The target is uS10, a protein of the small ribosomal subunit of Gluconacetobacter diazotrophicus. The site is a largely hydrophobic surface between a helix and a strand, together with the loop that joins them.

Target sequence: MDNQNIRIRLKAYDHRVLDNSTKEIVNTAKRTGARVRGPIPLPTHIEKFTVNRSPHVDKKSREQFEIRTHRRLLDIVEPTPQTVDALMKLDLAAGVDVEIKL

Starting nanobody: QVQLVESGGGLVQAGGSLRLSCAASGRIDYNLFLGWFRRAPGKEREFVATIVTMTGRTFYTDSVKGRFTISRDHAKNTVSLQMNSLRPEDTAVYYCAASSYLRGYEDPEKYKYWGQGTRVTVSA

In silico complex, binder last:
């Protein structure tokens, strides 16, 4: 029997959606008899860019915007086949990327 | 690190069959989905079929349901696509791909590993 932990990395632009989805994953894993380590925050990825706001070019009139990608990491310890099936059936919010490392 | 190599492409008449094979090396068991995409000349890659490595569950695009069957040979670390009742619109380069993302199995941007492709030509 191959007792392999599952490492899950979650990403989203909205930290509230991310944390709700992370909680759903944790609860689902526990209901299937697995144990969970984490979740822990990973460093937020920040991407910055600048755009002109005016249709007429004003060299001194610029705005700067940020896109933030929030991240969480958790491990599922002693997962069962029911654990994987249950995770795939979750109706998680759009905008959350879930990467699974087995 | 995963490497994927497709085989089995060729020329076939409409109504015929082909079986594509994808040999995987490395830690393929780290990937949640193993699947097939195709790209017709001048078009973008489109989803064909995928299989969940841990459970064996399969998913297909609508246009191939009932004609194509994806399967996995765990011992040989291969994934295969049995293509029956082929049509000229199935003509494309077929790519094997692997993804670790839980959702978006139809989205090529979610697949990290790709083979070089095998050409399938279906003549009228």
């Amino acid at each position: 029997m191959d007792n392999q932990n599952i490492r899950i990395r979650l990403k989203a632009y909205d930290h509230r959606v991310l944390d709700n989805s992370t909680k759903e994953i944790v609860n689902t894993a526990k209901r299937t008899g697995a144990r969970v380590r984490g979740p822990i925050p990973l460093p937020t990825h920040i991407e910055k860019f600048t755009v002109n706001r005016s249709p007429h070019v004003d060299k001194k009139s610029r705005e700067q915007f940020e896109i933030r990608t929030h991240r969480r990491l958790l491990d599922i310890v002693e997962p069962t086949p029911q654990t994987v099936d249950a995770l795939m059936k979750l109706d998680l919010a759009a905008g959350v990327d879930v990467e699974i490392k087995l | 690190q995963v490497q994927l190599v497709e085989s089995g492409g060729g020329l076939v008449q409409a109504g015929g069959s082909l079986r594509l094979s994808c040999a995987a090396s490395g830690r393929i068991d780290y990937n949640l989905f193993l699947g097939w995409f195709r790209r017709a000349p001048g078009k973008e890659r489109e989803f064909v079929a995928t299989i969940v490595t841990m459970t064996g569950r399969t998913f297909y695009t609508d246009s191939v349901k009932g004609r194509f069957t994806i399967s996995r040979d765990h011992a040989k670390n291969t994934v295969s696509l049995q293509m029956n009742s082929l049509r000229p619109e199935d003509t494309a380069v077929y790519y094997c791909a692997a993804s670790s993302y839980l959702r978006g199995y139809e989205d090529p941007e979610k697949y990290k590993y790709w083979g070089q492709g095998t050409r399938v030509t279906v003549s009228a």

Residues are numbered sequentially along each chain, not by an antibody scheme. The nanobody's CDR3 loop runs along the target strand from Asp97 to Ile100, while CDR1 and CDR2 meet the helix around Val84 and Met88. All structures and effects on binding described here are computed, not measured at the bench. Each trial is compared with the best design so far, called the parent.

## Trial 1

What does L32F do in CDR1?

Predicted binding is stronger, and the replacement is kept. Binder Leu32 rests only on target Ile100, whereas Phe32 also reaches Val84 and Met88. The larger ring probably fills hydrophobic space between strand and helix. Binder Ser100 also gains a hydrogen bond to target Glu99.

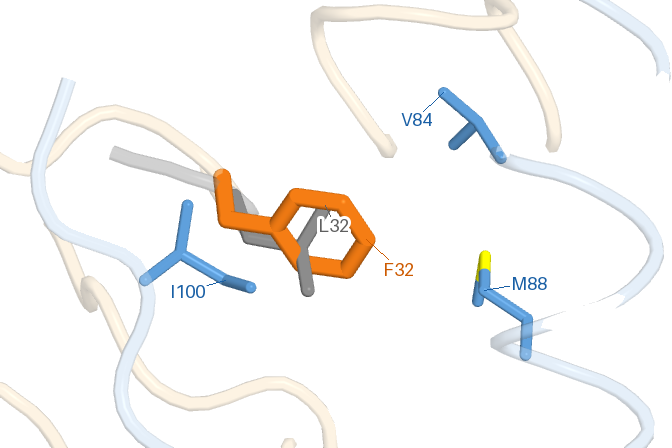
L32F beside target Val84, Met88 and Ile100, with the old side chain gray, the new one orange and target residues blue. These views use one predicted model apiece and draw its polar contacts as dashes; only those that persist from model to model count as bonds in the text.

## Trial 2

How does R27N+R103V fare?

The variant is far less likely to bind, by the model, which cannot place it reliably. In the parent, binder Arg27 makes no lasting contact, but Arg103 hydrogen-bonds to the target backbone at Leu92, Ala93 and Val96. A valine side chain cannot do this, making R103V the likelier cause.

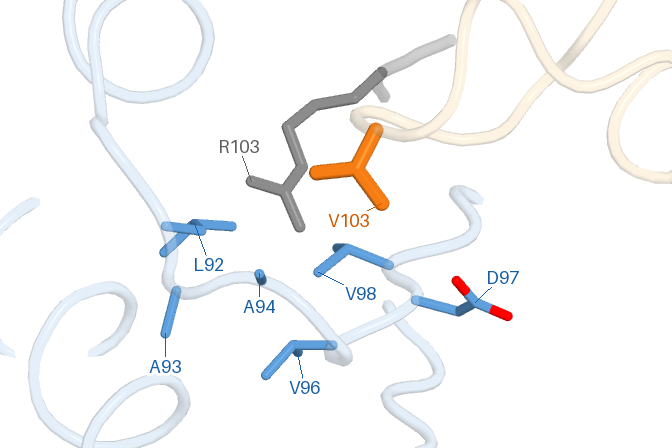
R103V beside the target stretch from Leu92 to Val98.

## Trial 3

What follows from Y30R+E106T?

Predicted binding is much stronger, and both replacements carry forward. Neither old residue steadily touches the target, nor does Thr106, and Arg30 only grazes target Ile100 and Leu102. Elsewhere, binder Arg57 gains a salt bridge to target Asp85, while Ser100 loses its bond to target Glu99. A more positive binder may suit this site's acidic groups, but the direct contacts do not explain so large a gain.

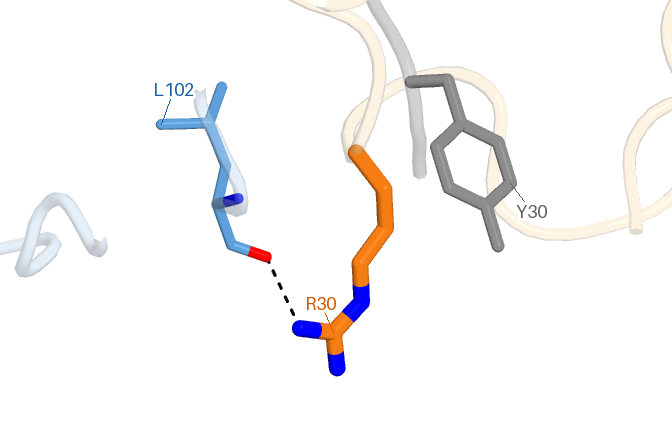
Y30R near target Leu102.

## Trial 4

How does M54L+S100L compare with the parent?

It underperforms badly in silico and is dropped. Binder Leu54 retains methionine's contacts and adds target Met1. Binder Leu100 keeps the backbone hydrogen bond to target Ile100 and now presses against Glu99. However, binder Leu102 loses target Met88, and binder Arg103 loses target Leu92. Extra bulk at position 100 may shift CDR3, though this trial alone cannot separate the replacements.

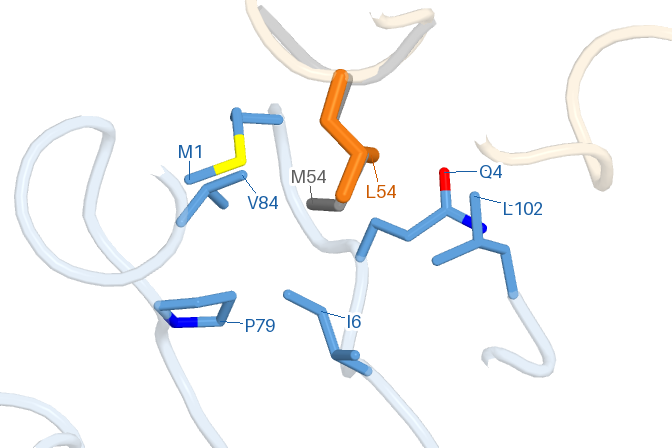
M54L among target Met1, Ile6, Val84 and Leu102.

## Trial 5

What is the effect of R57E+S100L?

The pair is predicted to be strongly deleterious, so the parent stays. No reliable complex emerges. Glutamate at binder position 57 would turn the salt bridge with target Asp85 into repulsion, despite the nearby target Lys89. S100L also appeared in the previous trial, so either replacement could be responsible.

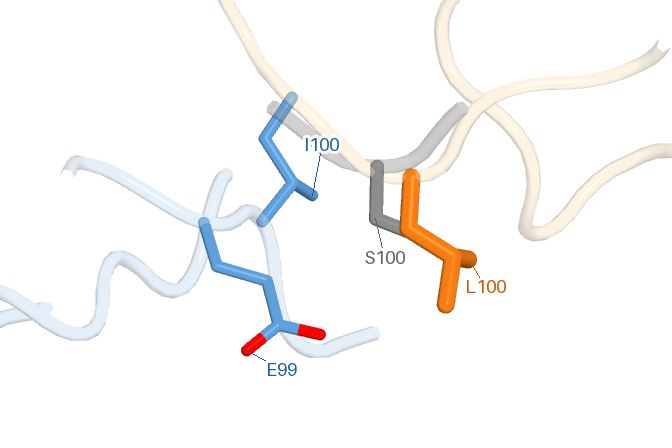
S100L beside target Glu99 and Ile100.

## Trial 6

What happens with D29M+K110N?

It is predicted to be neutral and is not adopted. Binder Met29 gives up aspartate's faint contacts with target Gln4 and Leu102, and Asn110 loses lysine's salt bridge to target Asp97. The bridge from binder Arg57 to target Asp85 also disappears, while Ser100 regains its bond to target Glu99. These salt bridges seem dispensable here, perhaps because water competes for the charges.

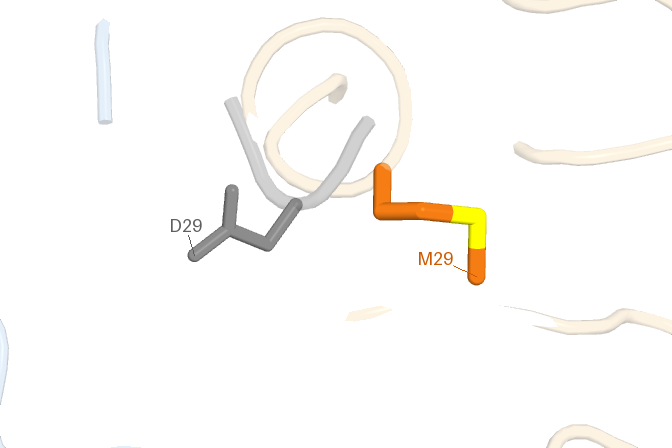
D29M, with no target residue close enough to draw.

## Trial 7

Where does M54L+S100N rank?

It slightly outperforms the parent in silico and takes its place. Binder Leu54 again adds target Met1, and Asn100 preserves the backbone bond to target Ile100, with no CDR3 contacts lost. This variant differs from that of trial 4 only at position 100, which points to leucine there as the earlier problem.

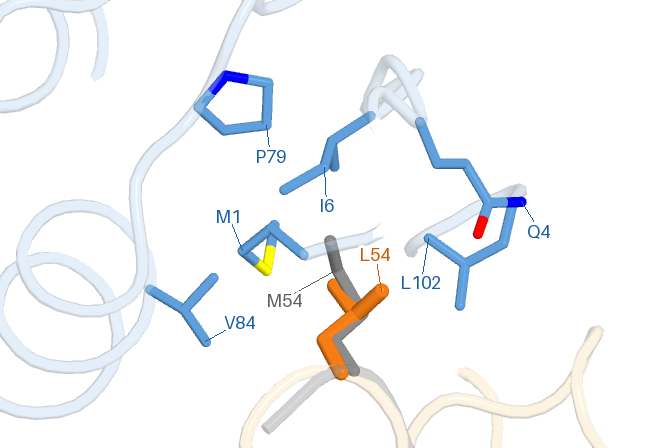
M54L with target Met1, Gln4, Ile6, Pro79, Val84 and Leu102.

## Trial 8

What does the model make of F32V+R57Q?

This variant is expected to be a much weaker binder and is set aside. Its position on the target is uncertain. Valine is probably too short to span target Val84, Met88 and Ile100 as binder Phe32 does, and glutamine lacks the charge to pair with target Asp85. Both losses may contribute.

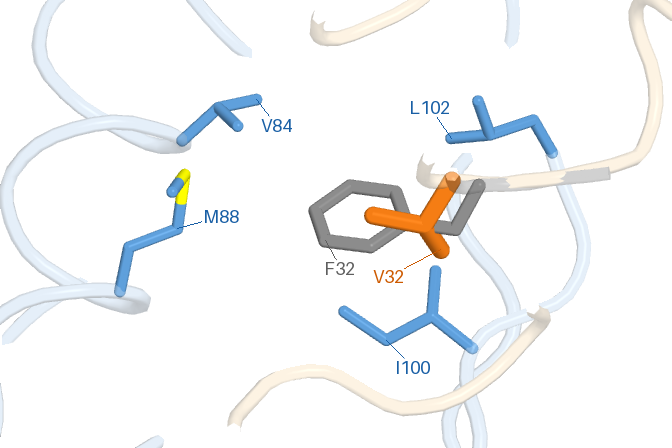
F32V facing target Val84, Met88, Ile100 and Leu102.

## Trial 9

What comes of R30K+L102I?

Predicted binding is far weaker, and the parent stands. Binder Lys30 gains a hydrogen bond to the backbone of target Leu102, and binder Lys112 a salt bridge to target Glu99. But binder Ile102 misses target Met88, while binder Leu54 and Thr55 lose target Val84 and Pro81, respectively. Isoleucine branches closer to the backbone than leucine, which may spoil the fit against the helix by more than the new polar contacts repay.

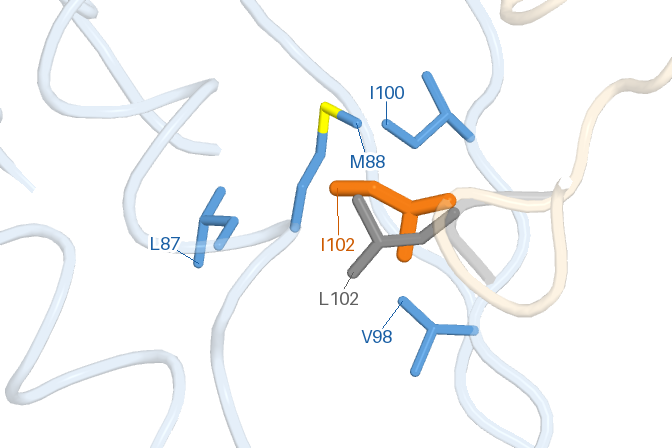
L102I against target Leu87, Met88, Val98 and Ile100.

## Trial 10

How does F32L+Y101H perform?

By the model, it is much less likely to bind, and it is discarded. Binder Leu32 reaches only target Ile100, undoing the packing seen in trial 1. Binder His101 hydrogen-bonds to target Asp97 but lacks tyrosine's broader contact with Asp97 and Glu99. Both smaller side chains plausibly cost buried surface.

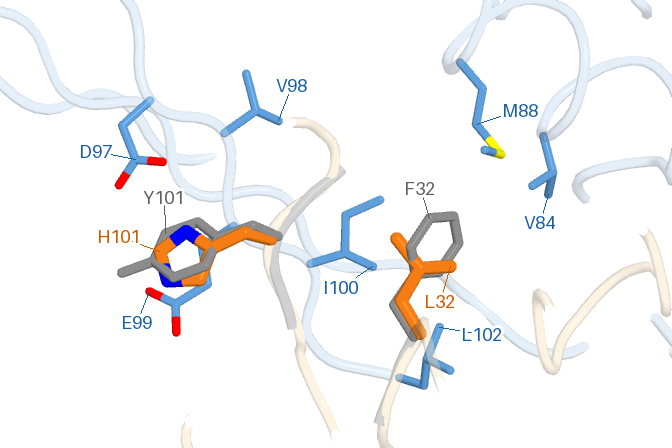
F32L+Y101H with target Val84, Met88 and Asp97 through Ile100.

## Trial 11

What results from N31F+N100S?

The pair is predicted to be slightly beneficial and gives the new parent. Binder Phe31 merely brushes target Leu102, as asparagine did, and the restored Ser100 keeps the backbone bond to target Ile100. The contacts leave this small gain unexplained.

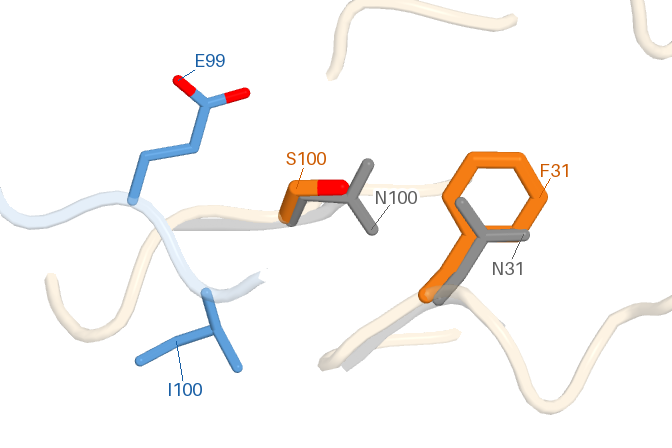
N31F+N100S, with target Glu99 and Ile100.

## Trial 12

How does the design respond to F31N+F32L?

Predicted binding becomes much weaker, so neither replacement is kept. Binder position 31 stays at the margin of the interface, but Leu32 again loses target Val84 and Met88, and Leu54 slips off Val84. A new contact from binder Tyr105 to target Met88 apparently cannot compensate. Given trial 1, the missing Phe32 ring is the likelier main cause.

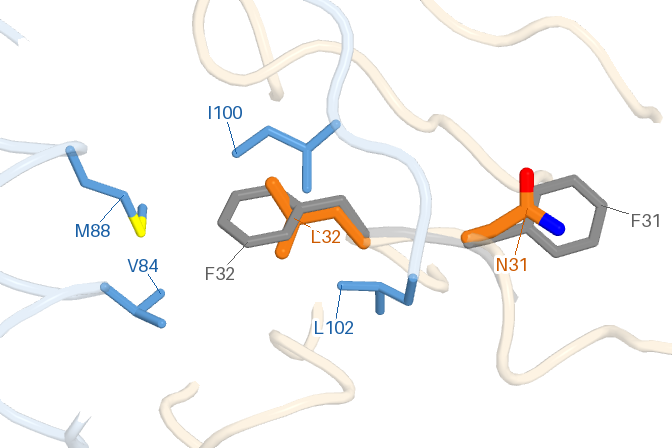
F31N+F32L near target Val84, Met88, Ile100 and Leu102.

## Trial 13

What is predicted for S100N+Y101M?

It underperforms slightly in silico, leaving the parent in place. Binder Asn100 adds hydrogen bonding to the backbone of target Ile100, and Met101 lies against target Asp97 and Glu99 as tyrosine did. The small cost may arise elsewhere, since binder Leu54 loses target Ile6 and Val84, and binder Asp29 approaches the like charge of target Asp2.

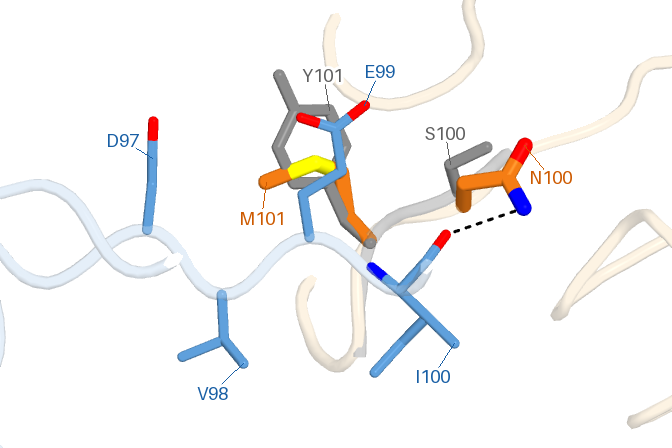
S100N+Y101M along target Asp97, Val98, Glu99 and Ile100.

## Trial 14

How does D29I+K110H turn out?

The variant is expected to be a weaker binder and is rejected. Binder Ile29 skims target Gln4 and Leu102, His110 makes only a faint contact in place of the salt bridge to target Asp97, and Leu54 loses target Val84. Losing that bridge was tolerated in trial 6, so poorer packing may matter more.

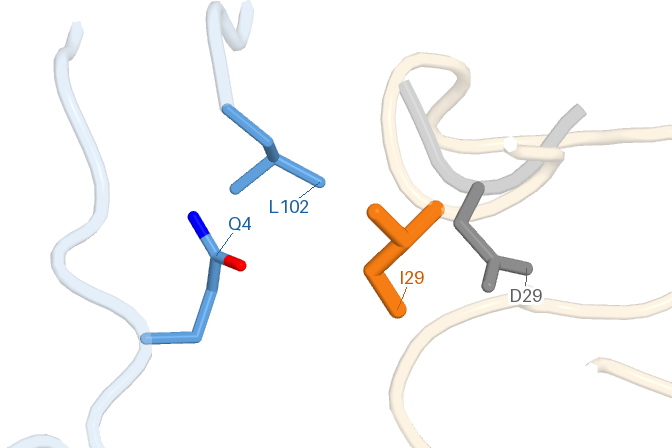
D29I near target Gln4 and Leu102.

## The design and its interface

The best design is that of trial 11, which carries Y30R+N31F+L32F+M54L+E106T. Its modelled interface is confident, and its predicted binding is far stronger than that of the starting nanobody.

Final sequence: QVQLVESGGGLVQAGGSLRLSCAASGRIDRFFFLGWFRRAPGKEREFVATIVTLTGRTFYTDSVKGRFTISRDHAKNTVSLQMNSLRPEDTAVYYCAASSYLRGYTDPEKYKYWGQGTRVTVSA

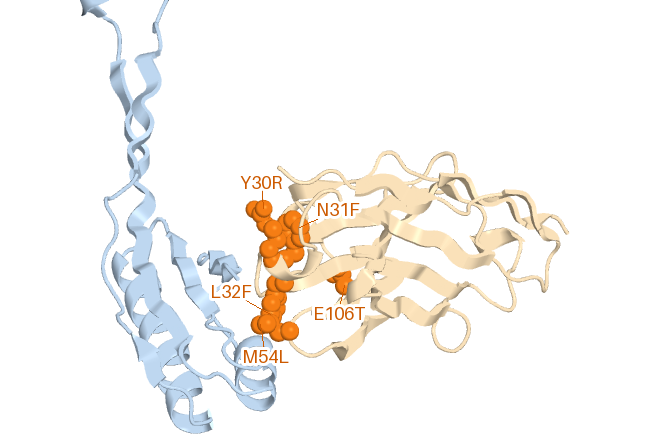
The final complex, with the target pale blue, the binder pale orange and side chains that differ from the start as orange spheres.

The predictions favor close hydrophobic packing over target Val84, Met88 and Ile100. The clearest preference is for phenylalanine at binder position 32, alongside packing from binder Phe33, Val52, Leu54, Thr55 and Phe59.

In CDR3, they favor backbone pairing with the target strand through a small polar residue at 100, serine or asparagine, and through leucine at 102. Binder Tyr101 covers that strand, while Arg103 supplies hydrogen bonds to the adjoining target loop. Binder Arg30 and Thr106 are favored as a pair, whereas the salt bridge from Lys110 appears optional.

The predictions argue against shrinking binder Phe32 or placing leucine at 100. With less certainty, because these came with other replacements, they also disfavor isoleucine at 102, valine at 103, histidine at 101, and glutamate or glutamine at 57.